A tyrosine in a loop, lying next to two helices, was the most distinctive residue of this site. It belonged to the target, a bacterial response regulatory domain-containing protein, and the binder was a nanobody of 118 residues.

Target sequence, possibly one domain of the protein: MRVLIVEDEPLIRLGLATAVEEAGYEVVEAGNATEAIRRLEADPQIRLLLTDVDMPGGMDGIALAHHVRDRWPPVRLIVISGKIGVRPGQLPSGARFVSKPYQEPALLAMVAAMAAPDAEAP

Starting nanobody: QVQLQESGGGLVQPGGSLRLSCAASGSISSIDVMGWYRQVPGKERELVATITRGGVPAFADSARGRFTISRGNAKNTVYLQMNNLKPEDTAVYYCWSFWFDGGANMTWGQGTQVTVSS

A model of the two together, with the target as the first chain:
């Protein structure tokens, strides 16, 4: 099970990747949406995307989540946001939302739920 | 809200040893990952070593076999033991830490100079 973590701050990305790896998953990192798409194009073993919607650049995390849903339907989606105004209805079908503020157990519980073999059916 | 203080840097001859310490303070009860980066002027900071709350270390290739990292759980303290130091290890060494509190958080220390020179 390979998880793609999309986070623009390199040290936050390292910390997130370390925590998810310690929970038993292989991790692939991307610093922006363009890199995330390249990772997905190169690696069919990526089954879960974890992205922060507040990324700078040409495509935000919500736009990335929709793009991934369209191009890679089996890939499951977790979206993190602290933005006022981001609502669950703005997410692609089947995506799960982690609102800031959050703590590590809640994030890892979501990863585990989305990584489970039966997770594709919401 | 977390502050990091490094100590233990200094001048040492090639082949020598130094032990760096970093203590975290503030209103946080635990830190998930602590570690060390280093920076030579004009270059980007590079990873040296990390250690998890559970004590699992990781090292960059340049540090593997010469450096060890350990963690003092009761004080949110990390130690970097550097042995067989070489001139290319000369840099400012920065402590950093990562923790979850309302989200993912990190901070840097102010840095400590390590100089390896004959």

Structures and outcomes alike were computed, and no assay lay behind any verdict. Numbering runs sequentially along each chain and follows no antibody scheme.

The tyrosine was target Y102. The neighboring helices presented L11, I12, L14, G15, L16, T18, A19 and E22, along with E104 and L107. The nanobody covered much of this surface with CDR3, flanked by CDR1, CDR2 and framework residues. Each step changed the binder and was compared with the parent sequence, the best design up to that point.

## Step 1: A104I

The CDR3 swap A104I reduced predicted binding. The alanine had rested against target I12 and L16, whereas the variant could not be placed with confidence. Isoleucine is a natural chemical partner for those residues, so the problem may have been its size or branching.

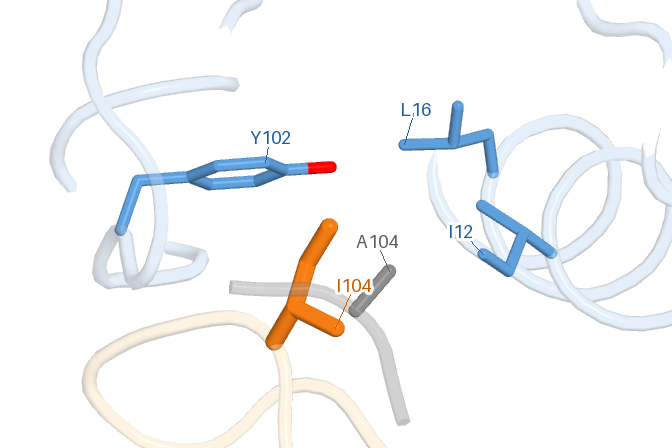
A104I beside target I12, L16 and Y102, with the old side chain in gray, the new one in orange and target residues in blue. The close-ups each come from a single predicted structure, whose polar contacts are dashed; the text follows the consensus of the predictions, so the two can differ.

## Step 2: G103F and A104Y

With G103F and A104Y together, predicted binding was weaker. Binder G103 had hydrogen-bonded to target Y102, backbone to backbone, next to the alanine's nonpolar contact. No reliable complex emerged. Two aromatic rings may have crowded this part of CDR3, though their effects could not be separated.

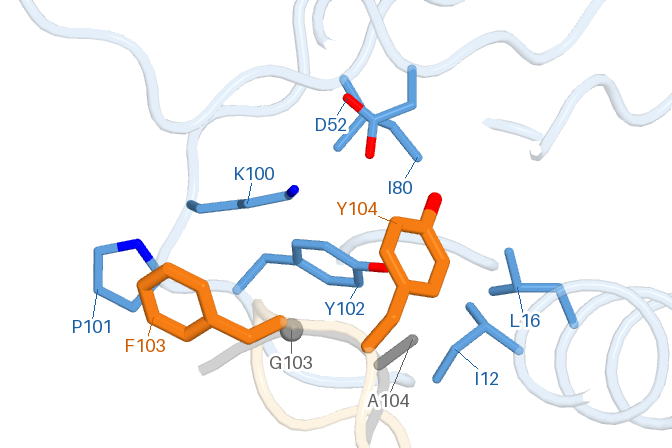
G103F and A104Y overlaid on the parent's pose, near target I12, L16, K100, P101 and Y102.

## Step 3: V33A and A104Q

Pairing V33A in CDR1 with A104Q was expected to hurt. Binder V33 had leaned on target T18, and the variant's position was uncertain. Shortening the valine could have cost that contact, while glutamine brought a long, polar side chain to a spot facing target I12 and L16.

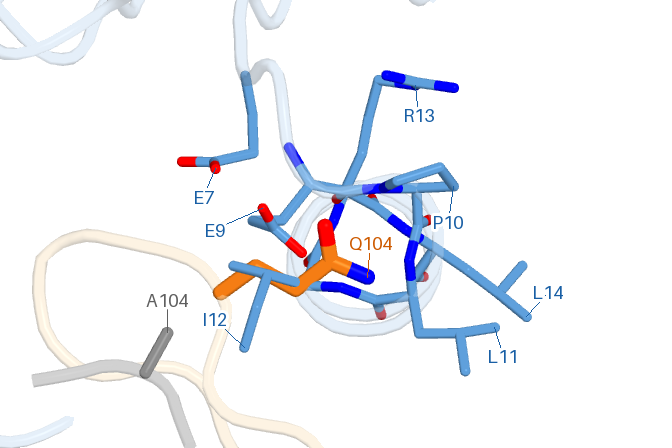
A104Q overlaid on the parent's pose, with the target stretch from E9 to L14.

## Step 4: F100L and G102K

Predicted affinity was lower after the CDR3 swaps F100L and G102K. Binder F100 had nestled among target L16, A19, Y102, E104 and L107, and binder G102 had made a backbone hydrogen bond with target Y102. The variant lacked a dependable pose. Either losing the ring or replacing the flexible glycine could have been responsible.

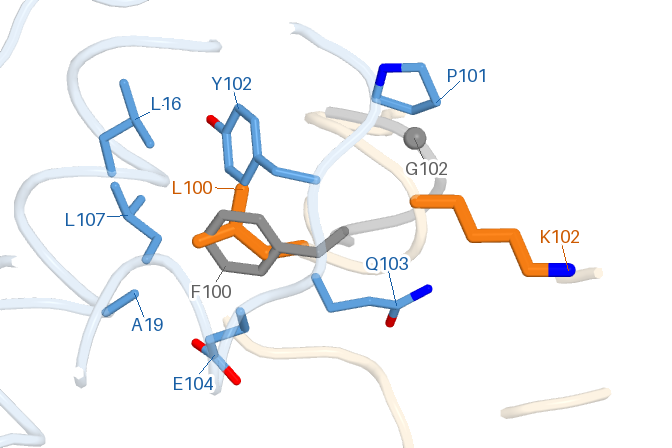
F100L and G102K near target L16, A19, P101, Y102, E104 and L107.

## Step 5: F100T

On its own, F100T weakened predicted binding, and no convincing complex was modelled. The phenylalanine had spanned the space between target L16 and A19 on one helix and the region around target Y102. A short, polar threonine probably could not fill it.

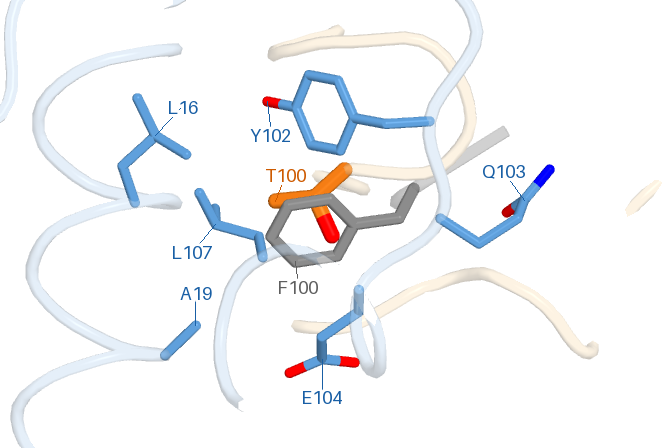
F100T overlaid on the parent's pose, among target L16, A19, Y102, E104 and L107.

## Step 6: G102P and N105S

Predicted binding was reduced by G102P with N105S. Binder N105 had only grazed target I12, whereas G102 had bonded to the backbone of target Y102. The new pose was unreliable. Proline restricts the backbone and has no amide hydrogen to donate, making it a plausible but unproven cause.

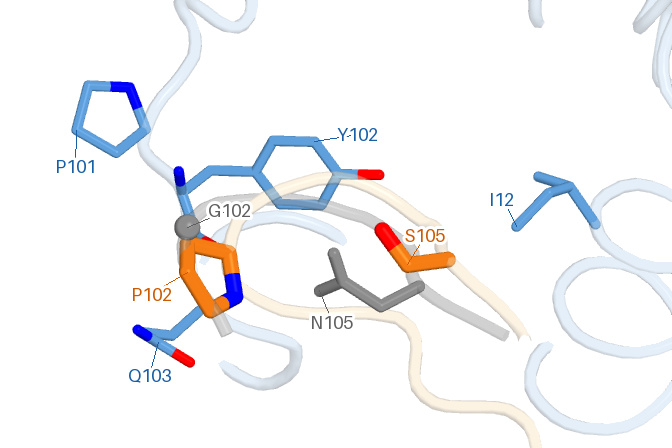
G102P and N105S overlaid on the parent's pose, near target I12, P101, Y102 and Q103.

## Step 7: D32G

The CDR1 swap D32G made predicted binding much stronger. The aspartate had sat close to target E104, another negative charge, and the glycine made no lasting contact. The gain therefore probably came from relieving repulsion.

Other contacts shifted too. Binder R53 gained a backbone hydrogen bond to target E22, binder T52 moved its packing from target E22 to T18, and binder Y37 lost touch with target L14. This variant became the parent sequence.

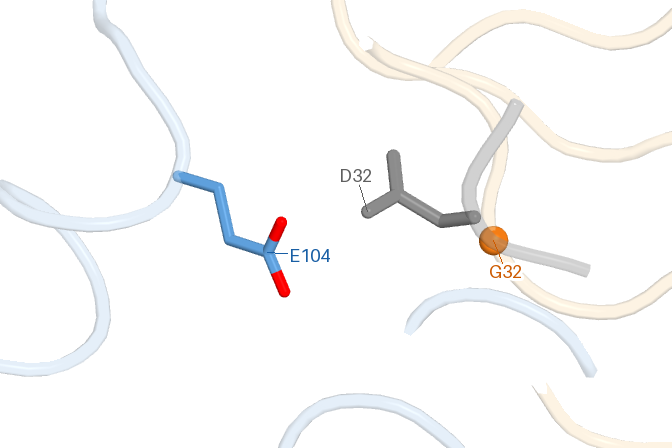
D32G beside target E104.

## Step 8: G102D and A104T

Combining G102D with A104T lowered predicted affinity sharply. In the new parent, binder G102 lightly brushed target K100, P101 and Y102, and A104 lay against target L16. The variant had no trustworthy pose. A charge at the glycine position and a branched, polar group beside the leucine were both possible liabilities.

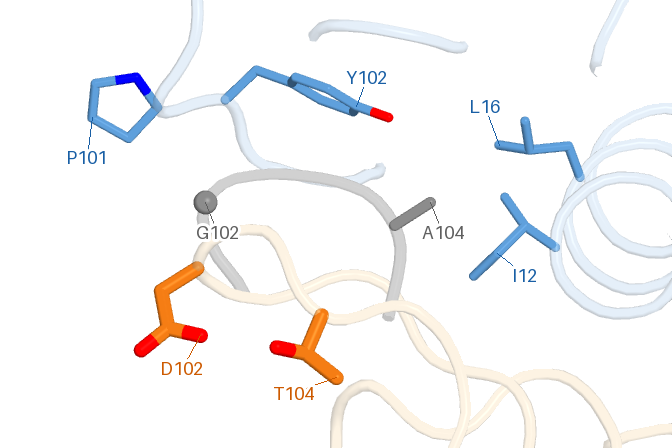
G102D and A104T overlaid on the parent's pose, near target I12, L16, P101 and Y102.

## Step 9: T50Q and W96I

T50Q in CDR2 and W96I in CDR3 were together expected to hurt badly. Binder W96 had covered target L11 and L14, while T50 only skimmed L14. No binding mode could be assigned with confidence. Isoleucine offers less surface than tryptophan for covering two leucines, although the longer glutamine may also have interfered.

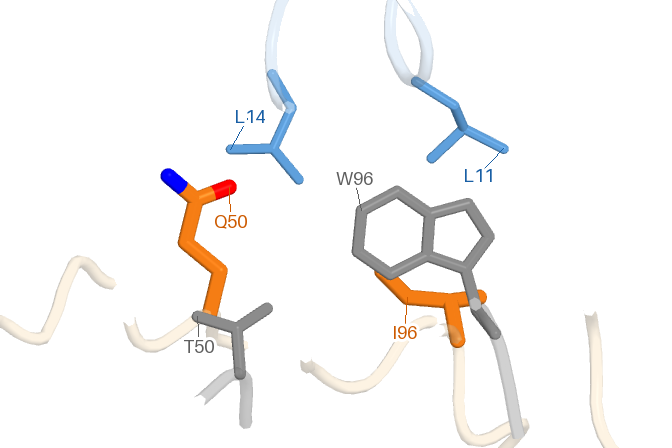
W96I and T50Q near target L11 and L14.

## Step 10: W96E and G103R

Predicted binding was far weaker with W96E and G103R. The glutamate still touched target L11 but not L14, and the arginine lost the glycine's backbone bond to target Y102 without finding a stable partner. Binder V33 shifted from target T18 to L11 and L14, and binder T52 gave up its hydrogen bond to target E22. The interface had rearranged, perhaps because a charge suited the leucine patch poorly and the loop had lost an anchor.

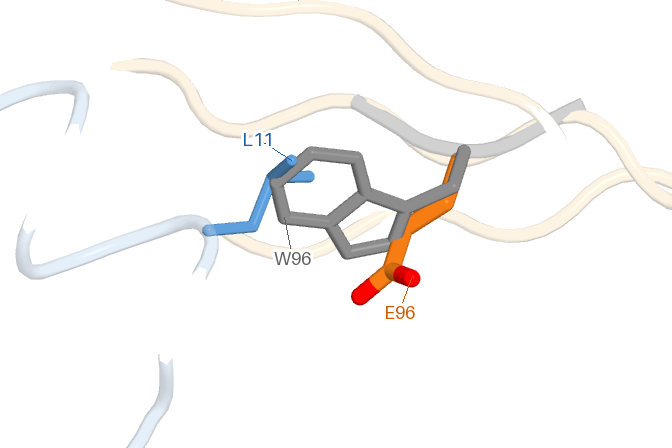
W96E beside target L11, with the parent binder overlaid on the new pose.

## Step 11: V56S and F98A

The pair V56S and F98A greatly reduced predicted binding, leaving the complex poorly defined. Binder V56, in CDR2, had made no persistent contact, but F98, in CDR3, had lain across target I12, G15 and L16. A glycine in a helix leaves a hollow that a flat ring can fill, so F98A was the likelier cause.

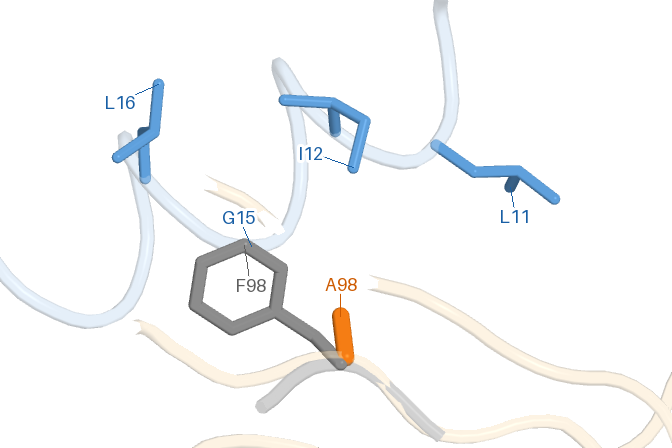
F98A overlaid on the parent's pose, with target L11, I12, G15 and L16.

## Step 12: G102W

Predicted affinity was much lower with G102W alone. The glycine had only brushed the target loop, whereas the tryptophan packed against target P101, so the contacts did not explain the loss. CDR3 may have needed glycine's backbone freedom here, an inference consistent with the earlier lysine, proline and aspartate variants.

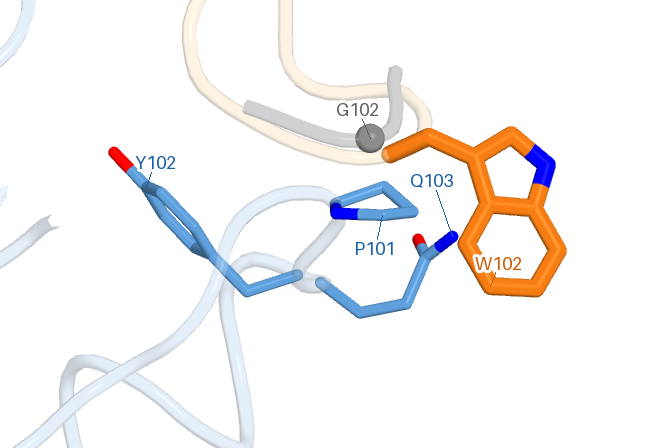
G102W next to target P101, Y102 and Q103.

## Step 13: F98H

F98H weakened predicted binding severely, and the model settled on no credible pose. Histidine kept a flat ring, but a smaller and more polar one. The surface formed by target I12, G15 and L16 apparently favored the broader hydrocarbon face of phenylalanine.

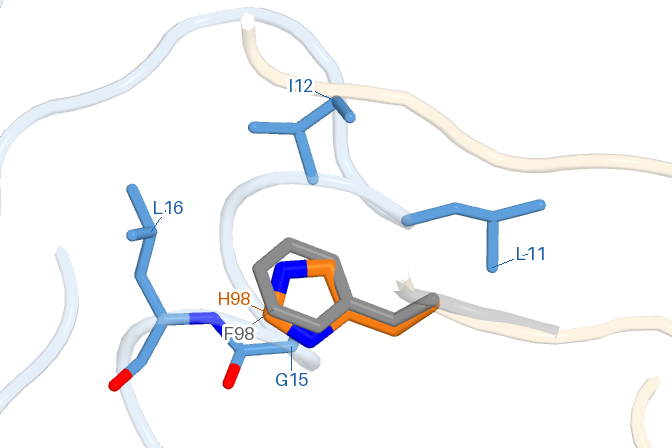
F98H overlaid on the parent's pose, with target L11, I12, G15 and L16.

## Step 14: T52N

Predicted binding was improved by T52N in CDR2. The threonine had touched target T18 and hydrogen-bonded to target E22, while the asparagine simply packed against E22. Its neighbor, binder R53, now lay against that glutamate and formed a salt bridge with it. Binder G54 lost a backbone bond to target E22, and binder M106 lost contact with target E9.

The benefit may have been indirect, with asparagine letting the arginine pair with the acid. T52N joined D32G in the parent sequence.

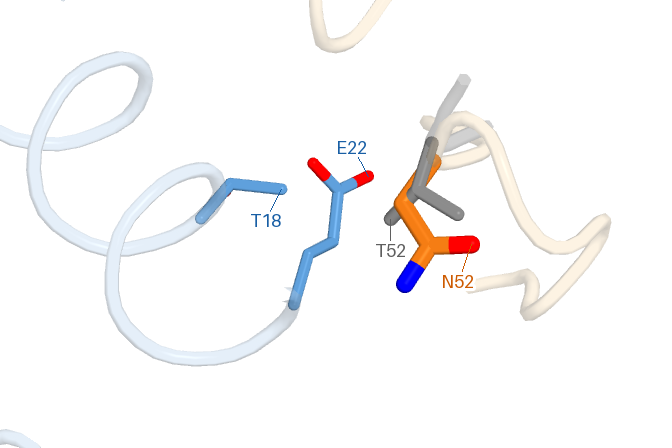
T52N near target T18 and E22.

## Step 15: F98I and G102L

Together, F98I and G102L made predicted binding much weaker. Binder F98 had still covered target I12, G15 and L16, and in this parent G102 again bonded to the backbone of target Y102. The variant could not be positioned reliably. Both new residues were hydrophobic, but that presumably could not make up for a flat ring, a flexible glycine, or both.

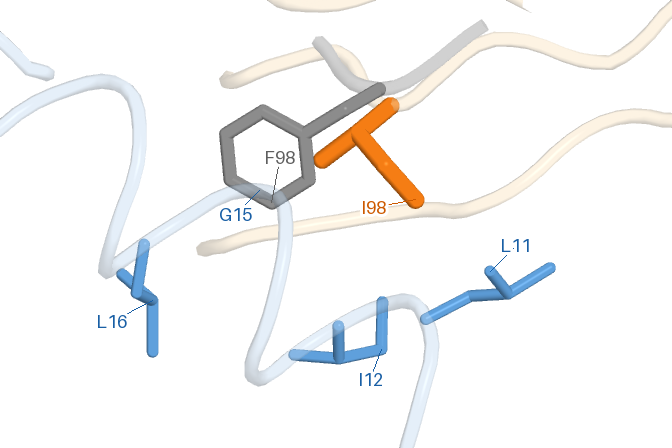
F98I near target L11, I12, G15 and L16.

## Step 16: A104I

Repeated on the current parent, A104I was expected to hurt considerably. The alanine had touched target I12 and L16, and the isoleucine variant again had no dependable pose. Like the tyrosine, glutamine and threonine variants, it suggested little room for anything beyond a methyl group.

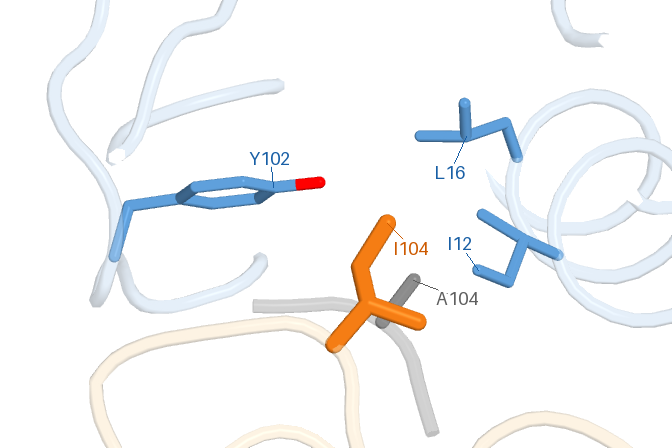
A104I beside target I12, L16 and Y102.

## Step 17: G103R

Predicted affinity was lower with G103R by itself. The glycine's backbone hydrogen bond to target Y102 gave way to a glancing contact, and binder F100 lost its packing against target A19. A side chain here seemed to disturb the fit of CDR3, which may also have contributed in steps 2 and 10.

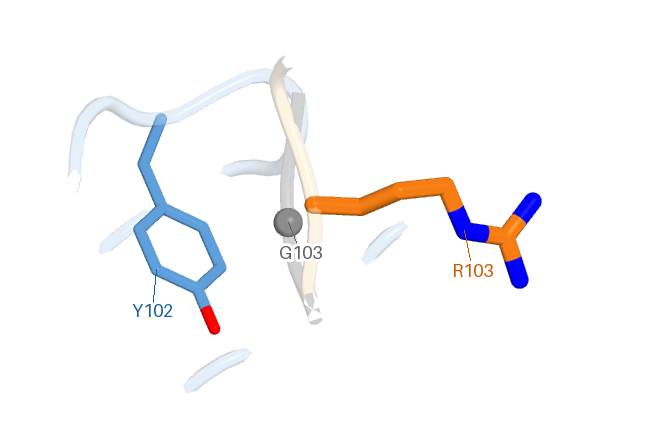
G103R beside target Y102.

## Step 18: G54L and A58N

The CDR2 swaps G54L and A58N strengthened predicted binding. Binder G54 had scarcely reached target E22, whereas the leucine packed against it, plausibly along the nonpolar stem of the glutamate. Binder position 58 made no lasting contact before or after. The contacts pointed to G54L, but neither swap was tested alone, and both were kept.

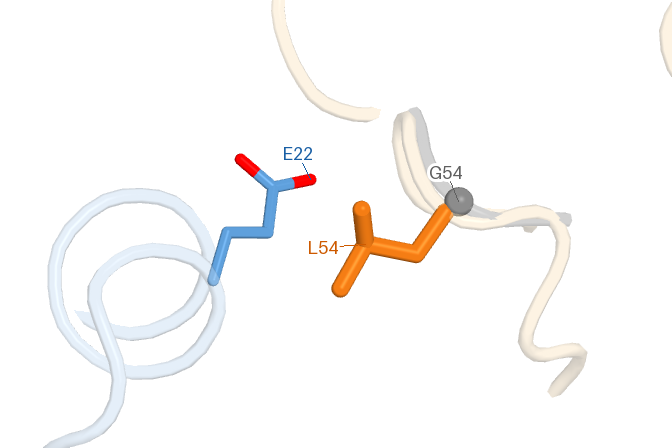
G54L beside target E22.

## The final design and what the target favored

The best design carried D32G, T52N, G54L and A58N. Its interface was modelled with confidence, and its predicted binding was much stronger than that of the starting nanobody.

Final sequence: QVQLQESGGGLVQPGGSLRLSCAASGSISSIGVMGWYRQVPGKERELVATINRLGVPNFADSARGRFTISRGNAKNTVYLQMNNLKPEDTAVYYCWSFWFDGGANMTWGQGTQVTVSS

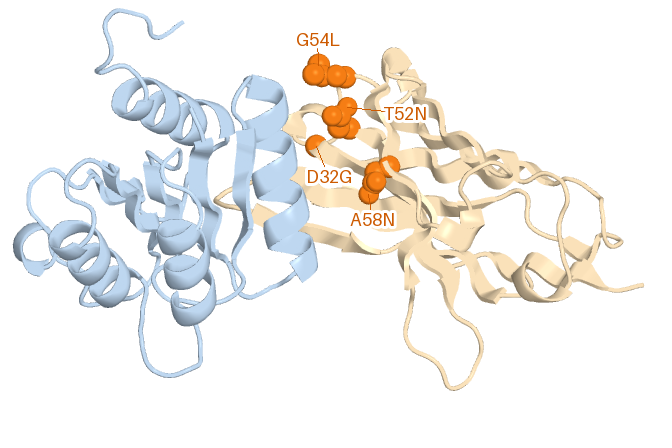
The whole final complex, with the target in pale blue, the binder in pale orange and side chains that differ from the start as orange spheres.

The predictions favored large nonpolar rings over the target's helices. Binder F98 lay across target I12, G15 and L16, binder F100 reached from target L16 and A19 to Y102, and binder W96 covered target L11 and L14. Every variant with a smaller or more polar residue at these positions fared worse, though W96 was never changed alone. Binder Y37, M106 and W108 added cover around target L11, but went untested.

Between the rings and the target loop, the predictions favored very small residues. Binder G102 and G103 bonded to the backbone of target Y102, and binder A104 fitted against target L16. Added bulk was disfavored here, even when it was hydrophobic or made a new contact.

The gains came at the acidic edge of the site, where binder N52 and L54 packed against target E22, and binder R53 ended up in salt bridges with both target E22 and E104. Overall, the predictions favored keeping the aromatic rings and small residues of CDR3, meeting the target's glutamates with positive charge and close packing, and avoiding an acid at binder position 32.